Q: The target is a Dabb family protein from Actinomycetaceae, or possibly one domain of it: MLRHVVMWKISADKLGSNAVREDVAERLSAELRALVGVVPGIIDLQAGPNCMNDEENWDFGLVVDFEDEEALRNYAVHPAHLEVVKQIRAVVSARVAVDFKF

The starting design is a 94-residue minibinder: SGFELDESLSNEELRRELLEHMSPEERRYFLEAIEYLRRRGLDEEALRELLVAAARFLEVYRAYQSYERESPAEAFRRSMRIRIAEIEAEAARR

The predicted pose of the binder on its target:
Amino acid sequence: MLRHVVMWKISADKLGSNAVREDVAERLSAELRALVGVVPGIIDLQAGPNCMNDEENWDFGLVVDFEDEEALRNYAVHPAHLEVVKQIRAVVSARVAVDFKF
Amino acid sequence: SGFELDESLSNEELRRELLEHMSPEERRYFLEAIEYLRRRGLDEEALRELLVAAARFLEVYRAYQSYERESPAEAFRRSMRIRIAEIEAEAARR
Repeated sequence: MLRHVVMWKISADKLGSNAVREDVAERLSAELRALVGVVPGIIDLQAGPNCMNDEENWDFGLVVDFEDEEALRNYAVHPAHLEVVKQIRAVVSARVAVDFKF
Repeated sequence: SGFELDESLSNEELRRELLEHMSPEERRYFLEAIEYLRRRGLDEEALRELLVAAARFLEVYRAYQSYERESPAEAFRRSMRIRIAEIEAEAARR
């Protein structure tokens, strides 16, 4: 199996004046969770905002499991996923990721 | 390339703009996908869905790192095949 792990930082500069960072993090996490049942090949997906009070923590994250590399490649280009990525990129300043087999 | 989808464009205008931002290989796969939908008798709404998917690929995926074993053109072909399959499944359910 393949595990895809991602974390994002939300940019204060990219938020609108009425936007709340924690609300945006939860909304984007919910959109990521909604990919389950829409994008084929997702074995398990967990996404959520940071819940611990630490200045070093990033704002929200994703862990998703796939059967293999082919499933990840299909996910990466799936139209539903790309719509969520567009929304994420509109408000984030940084992204880190690792993909590992298990 | 800094492609941005303008949803006010007609299908013909959007197709023309998309072609200008594609590599030769991407253009080939794109035109093949359009022709496939046409031969299947699918309507302008189905074509619009494919055009939007192509636009999202250019806008989003190209700036979003591709995986090492797959070229950008191969990733684009995969994206078009996935969207075509969804379009056909939706049409069959109607």

Where do they meet?

A: The binder's third and fourth helices and the loop between them lie against a helical stretch of the target. There the target offers nonpolar Leu72, Ala76, Val77, Pro79, Leu82 and Val85, among charged residues such as Glu70, Arg73, Glu83 and Lys86. All structures and shifts in binding here are computed, not measured.

Q: The first round tries Val60→Trp in the binder's third helix. What happens?

A: Val60 rests against the target's Leu82, Val85 and Lys86. The variant underperforms the parent, meaning the best design so far, in silico. It has no reliably modelled pose, but tryptophan is probably too bulky for the space valine fills.

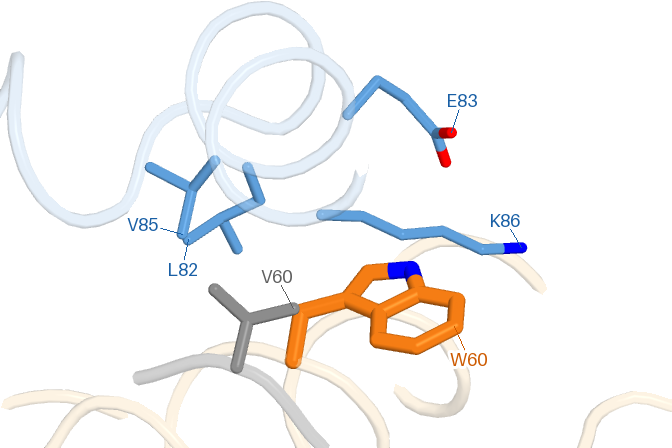
Val60→Trp beside target Leu82, Glu83, Val85 and Lys86, with the old side chain gray, the new one orange and target residues blue. Here and below, any dashes link polar atoms that lie close in one sampled model; some don't hold up in repeat predictions, and the text doesn't count them.

Q: And Arg56→Trp, a turn earlier?

A: Arg56 lies against the target's Glu83 and Lys86, forming a salt bridge with the former and sharing the latter's charge. Predicted binding is essentially unchanged, so the parent stays. Tryptophan touches both and adds Leu82, perhaps making up for the lost bridge.

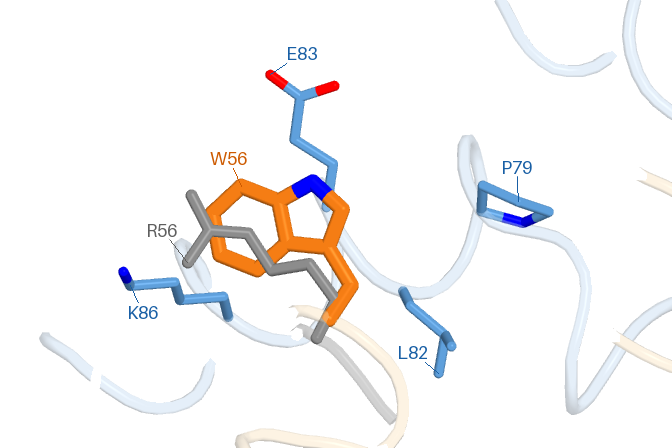
Arg56→Trp with target Pro79, Leu82, Glu83 and Lys86.

Q: What about Ala53→Lys, in the same helix?

A: Ala53 only grazes the target's Pro79. The change is predicted to be damaging and is dropped. A long, charged side chain may fit poorly there, though the pose is too uncertain to tell.

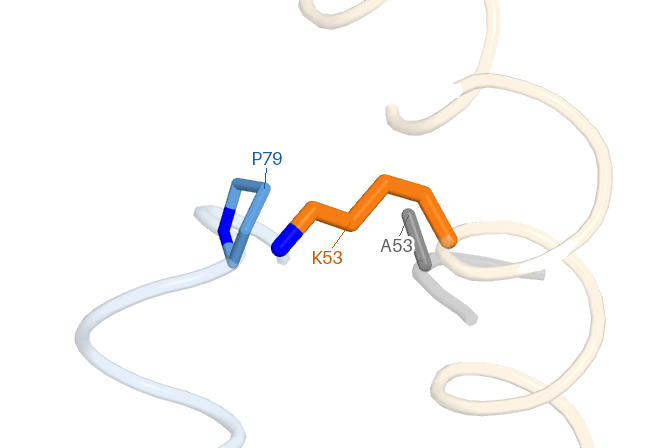
Ala53→Lys near target Pro79.

Q: How does Glu59→Gln fare?

A: Glu59, also in the third helix, leans on the target's Lys86 and forms a salt bridge with it. Predicted binding is reduced, and no dependable pose emerges. Glutamine has nearly the same shape but is neutral, which suggests that the charge matters. Glutamate stays.

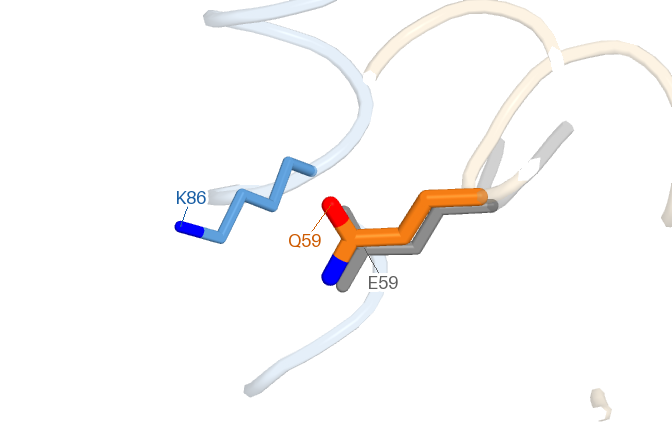
Glu59→Gln beside target Lys86.

Q: In the fourth helix, what does Ile82→Met do?

A: The binder's Ile82 sits against the target's Asn74 and His78. Methionine underperforms in silico and is discarded. Its contacts cannot be placed with confidence, but a flexible chain may fill this spot less well than branched isoleucine.

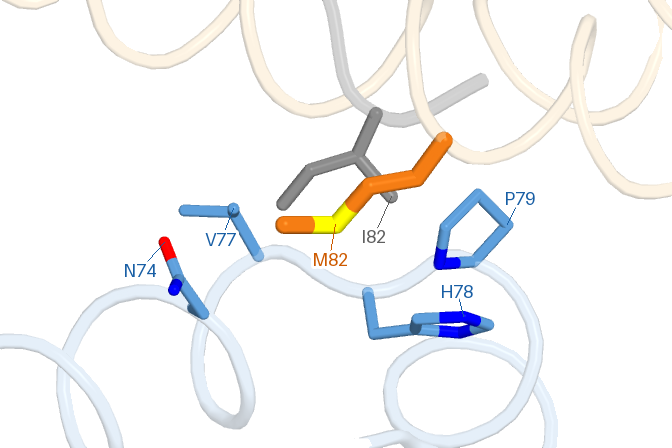
Ile82→Met with target Asn74, Val77, His78 and Pro79.

Q: And Phe57→Leu, back in the third helix?

A: Phe57 just brushes the target's Val77 and Leu82. The change is predicted to be tolerated. Leucine settles more fully against both, but this brings no clear gain and is not carried forward.

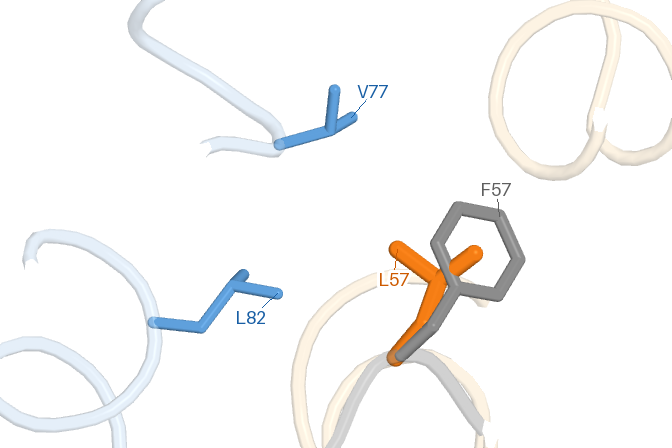
Phe57→Leu beside target Val77 and Leu82.

Q: What comes of Arg69→Tyr, in the connecting loop?

A: Arg69 forms a salt bridge with the target's Glu69 but sits near its positive Arg73. The modelled interface improves greatly, and this variant becomes the parent. Tyrosine lies against the target's Leu72, Ala76 and Asp99 and hydrogen-bonds to Asp99. The ring probably suits that nonpolar patch, anchoring its hydroxyl while removing a repulsion. The gain comes despite losses elsewhere, including binder Ser79's hydrogen bond to the backbone of target Val77.

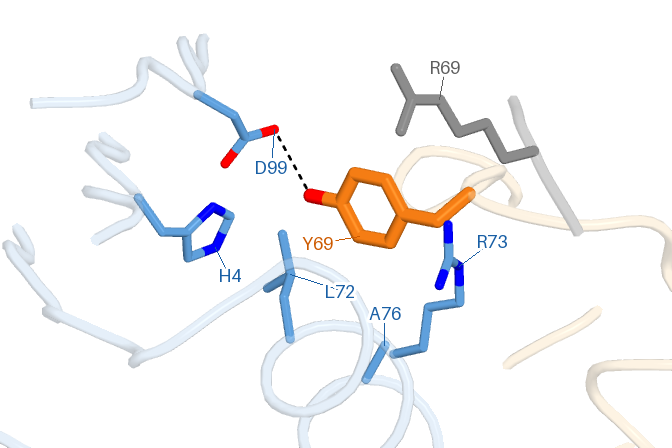
Arg69→Tyr, with the old binder laid onto the new pose, among target His4, Leu72, Arg73, Ala76 and Asp99.

Q: Next door, how does Glu70→Arg do?

A: The binder's Glu70 rests against the target's Arg73. Predicted binding is sharply reduced, so glutamate stays. Arginine finds no lasting contact, and although the third helix gains some packing, binder Tyr69 leaves target Leu72 and Ala76. Repulsion from Arg73 may be unsettling the loop.

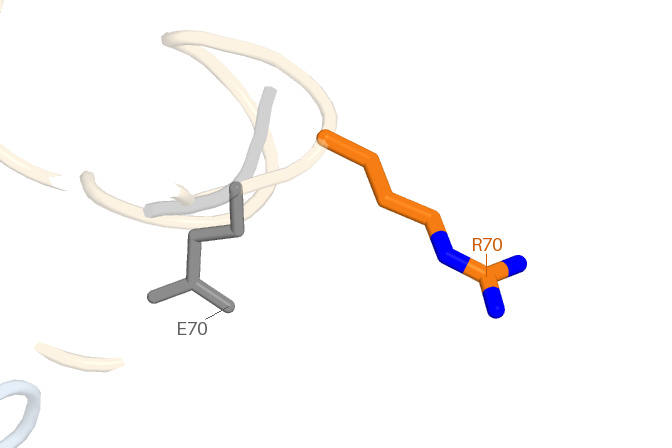
Glu70→Arg, with the old binder laid onto the new pose and no target residue close enough to draw.

Q: What about Arg56→Thr?

A: In this parent, Arg56 still pairs with the target's Glu83, close to Lys86. The variant performs about equally in silico and is not adopted. Threonine touches the target's Leu82 instead. With both large and small neutral replacements tolerated, that salt bridge seems dispensable.

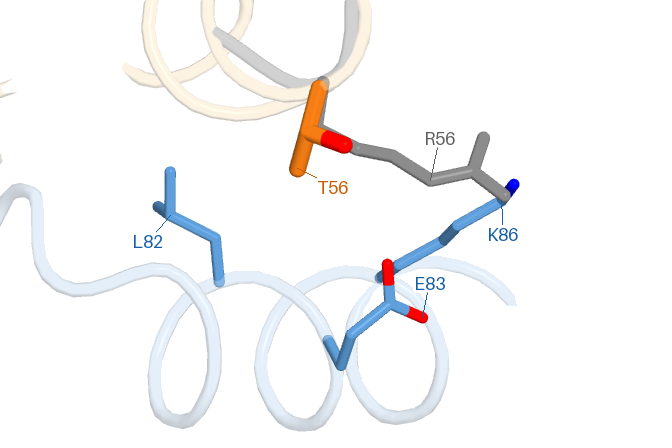
Arg56→Thr with target Leu82, Glu83 and Lys86.

Q: And Ser79→Leu, in the fourth helix?

A: Ser79 now simply touches the target's Val77. The change is predicted to be advantageous and joins the parent. Leucine reaches the target's Pro79 as well as Val77, while binder Glu86 settles against target His78. With serine's hydrogen bond already gone, a larger nonpolar group likely covers this surface at little cost.

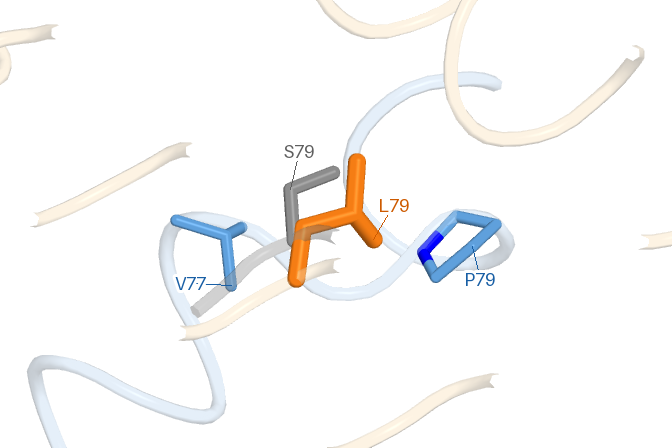
Ser79→Leu beside target Val77 and Pro79.

Q: What happens with Tyr69→Asn?

A: Tyr69 contacts the target's Leu72, Arg73 and Ala76 and hydrogen-bonds to Asp99. The modelled interface deteriorates, so tyrosine is kept. Asparagine merely skims Arg73, apparently too short and polar to replace the ring. A new salt bridge from binder Glu70 to target Arg73 does not compensate.

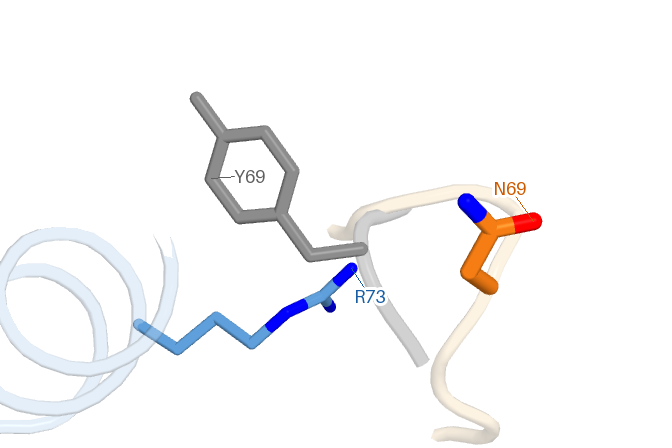
Tyr69→Asn, with the old binder laid onto the new pose, near target Arg73.

Q: And Tyr69→Arg, the starting residue?

A: The same tyrosine contacts are at stake. This variant underperforms badly in silico and is dropped. Arginine hardly meets the target's Arg73, and new links from binder Tyr64 to target Arg95 and binder Glu70 to Arg73 do not rescue it. Like asparagine, it gives up the ring's contacts, and its charge probably adds a penalty.

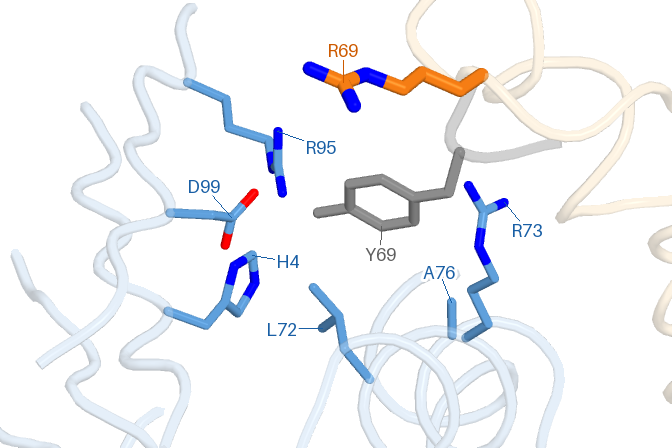
Tyr69→Arg with target His4, Leu72, Arg73, Ala76, Arg95 and Asp99.

Q: How does Arg78→Met fare, in the fourth helix?

A: Arg78 forms a salt bridge with the target's Glu70, hydrogen-bonds to Asn74, and lies along Arg73, Asn74 and Val77. The change is predicted to be very damaging, so arginine remains. Methionine still touches Asn74 and Val77 but makes neither polar link. The pose shifts, and binder Tyr69 loses its bond to target Asp99. Arginine's charged tip likely holds the binder in register, despite the like charge nearby.

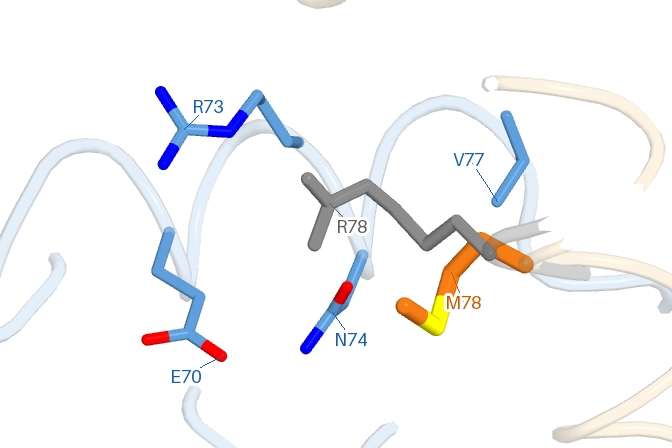
Arg78→Met with target Glu70, Arg73, Asn74 and Val77.

Q: What does Ser66→Glu do in the loop?

A: Ser66 makes only glancing contact with the target's Arg95. Predicted binding is improved, and this becomes the parent. Glutamate forms salt bridges with the target's Arg89 and Arg95, and binder Tyr67 gains a hydrogen bond to target His81. Its length and negative charge plausibly engage a basic patch that serine leaves unused.

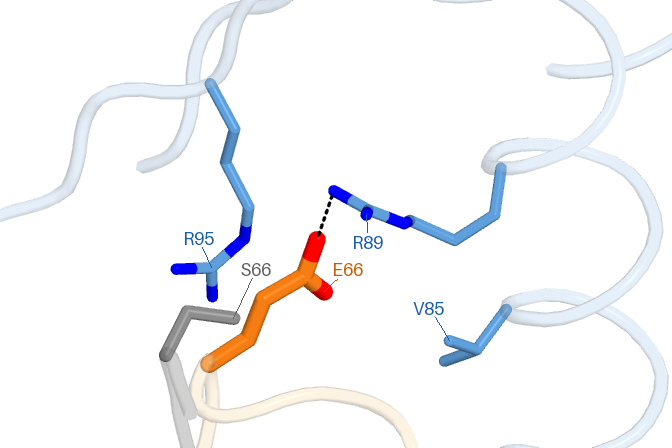
Ser66→Glu with target Val85, Arg89 and Arg95.

Q: And Glu70→Tyr?

A: The binder's Glu70 still lies against the target's Arg73. The modelled interface deteriorates severely, and the change is rejected. Tyrosine keeps that contact, but binder Tyr61, Tyr64 and Tyr69 lose their packing with target Ala76, Val85 and Asp99, respectively. Since arginine also fares poorly here, an acid beside Arg73 may help seat the loop.

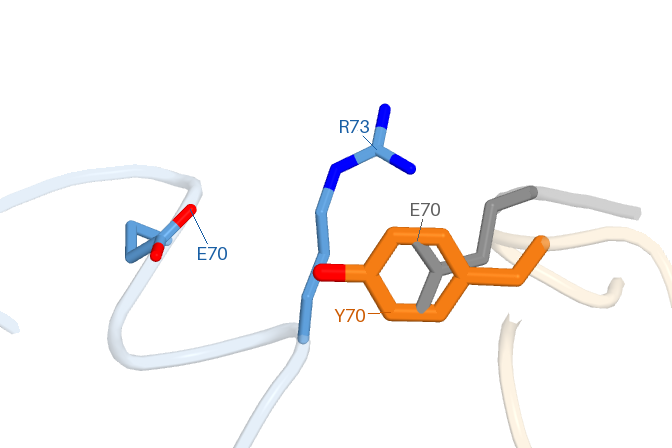
Glu70→Tyr with target Glu70 and Arg73.

Q: What about Glu17→Asp, in the first helix?

A: Glu17 has no persistent contact with the target. Predicted binding is about the same, and the parent stands. Aspartate makes none either, as expected for a shorter acid away from the interface.

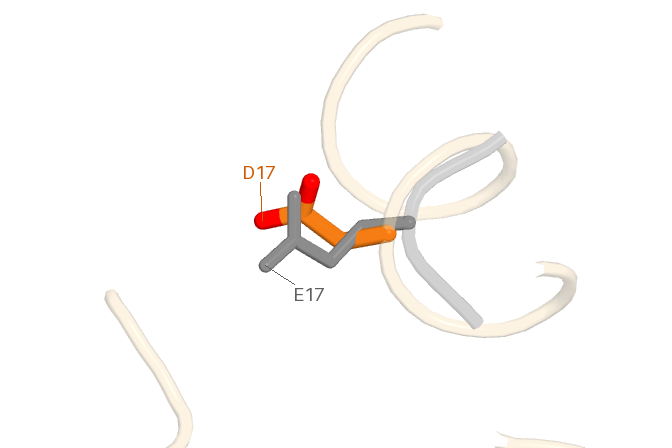
Glu17→Asp, with no target residue close enough to draw.

Q: And Leu42→Gly?

A: Leu42 sits in another binder loop, without steady target contact. The change is predicted to be tolerated but is not kept. Glycine also stays clear of the target, and the result says little about the binder's own stability.

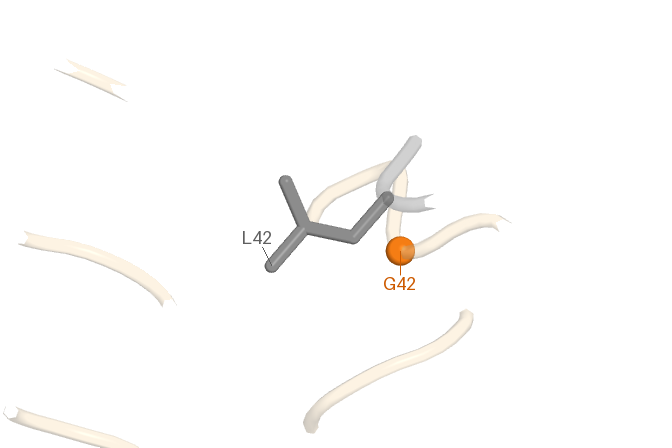
Leu42→Gly, with no target residue near enough to show.

Q: What comes of Val60→Phe?

A: Val60 still nestles against the target's Leu82, Val85 and Lys86. Predicted binding is greatly reduced, so valine stays. Phenylalanine touches only Lys86, and binder Glu59 loses its salt bridge to that lysine. Together with the tryptophan result, this suggests too little room for an aromatic ring.

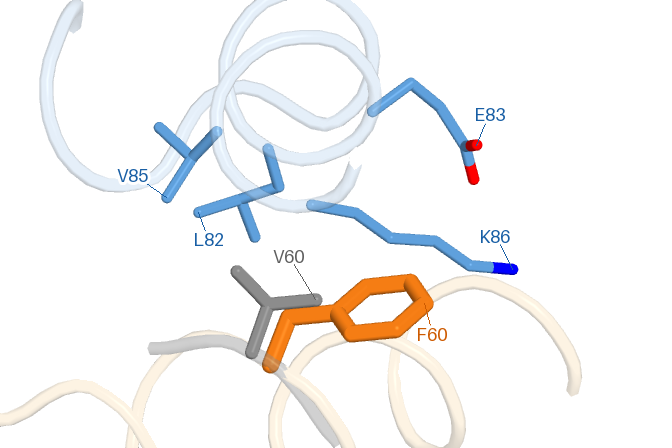
Val60→Phe with target Leu82, Glu83, Val85 and Lys86.

Q: And Arg83→Ala, in the fourth helix?

A: Arg83 rests on the target's Pro79. The variant roughly matches the parent in silico and is not taken up. Alanine loses that contact, which therefore seems to contribute little.

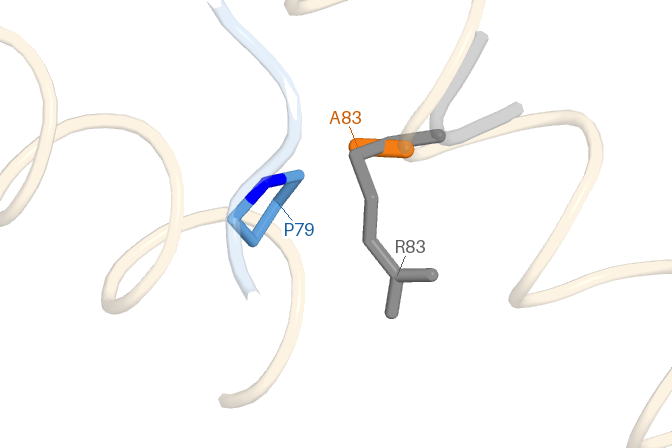
Arg83→Ala near target Pro79.

Q: Which design is best overall?

A: The one carrying Ser66→Glu + Arg69→Tyr + Ser79→Leu. It far outperforms the start in silico and has a confidently modelled interface, though whether it really binds is unknown.

Its sequence is: SGFELDESLSNEELRRELLEHMSPEERRYFLEAIEYLRRRGLDEEALRELLVAAARFLEVYRAYQEYEYESPAEAFRRLMRIRIAEIEAEAARR

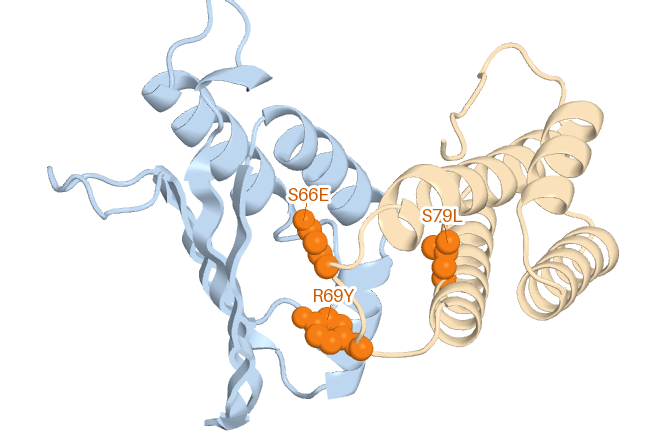
The final complex, with the target pale blue, the binder pale orange and side chains that differ from the start as orange spheres.

Q: What does this target want from a binder?

A: In the loop, the predictions favor tyrosine at binder position 69, covering target Leu72 and Ala76 and bonding to Asp99. They also favor acids facing the target's basic residues: binder Glu66 toward Arg89 and Arg95, Glu70 beside Arg73, and Glu59 toward Lys86. The binder's Arg78 supplies the opposite charge for target Glu70 and a hydrogen bond to Asn74.

Elsewhere, the predictions favor aliphatic side chains of fitting size: compact valine at binder position 60 against target Leu82 and Val85, leucine at 79 over target Val77 and Pro79, and isoleucine at 82 by target Asn74. Binder Tyr61, Tyr64 and Tyr67 also line the interface but are untested, while positions 56, 57 and 83 accept the changes tried.

The predictions argue against aromatic bulk at binder position 60, lysine at 53, methionine at 82, arginine in place of Tyr69 or Glu70, and removing the charge from Glu59, Glu70 or Arg78.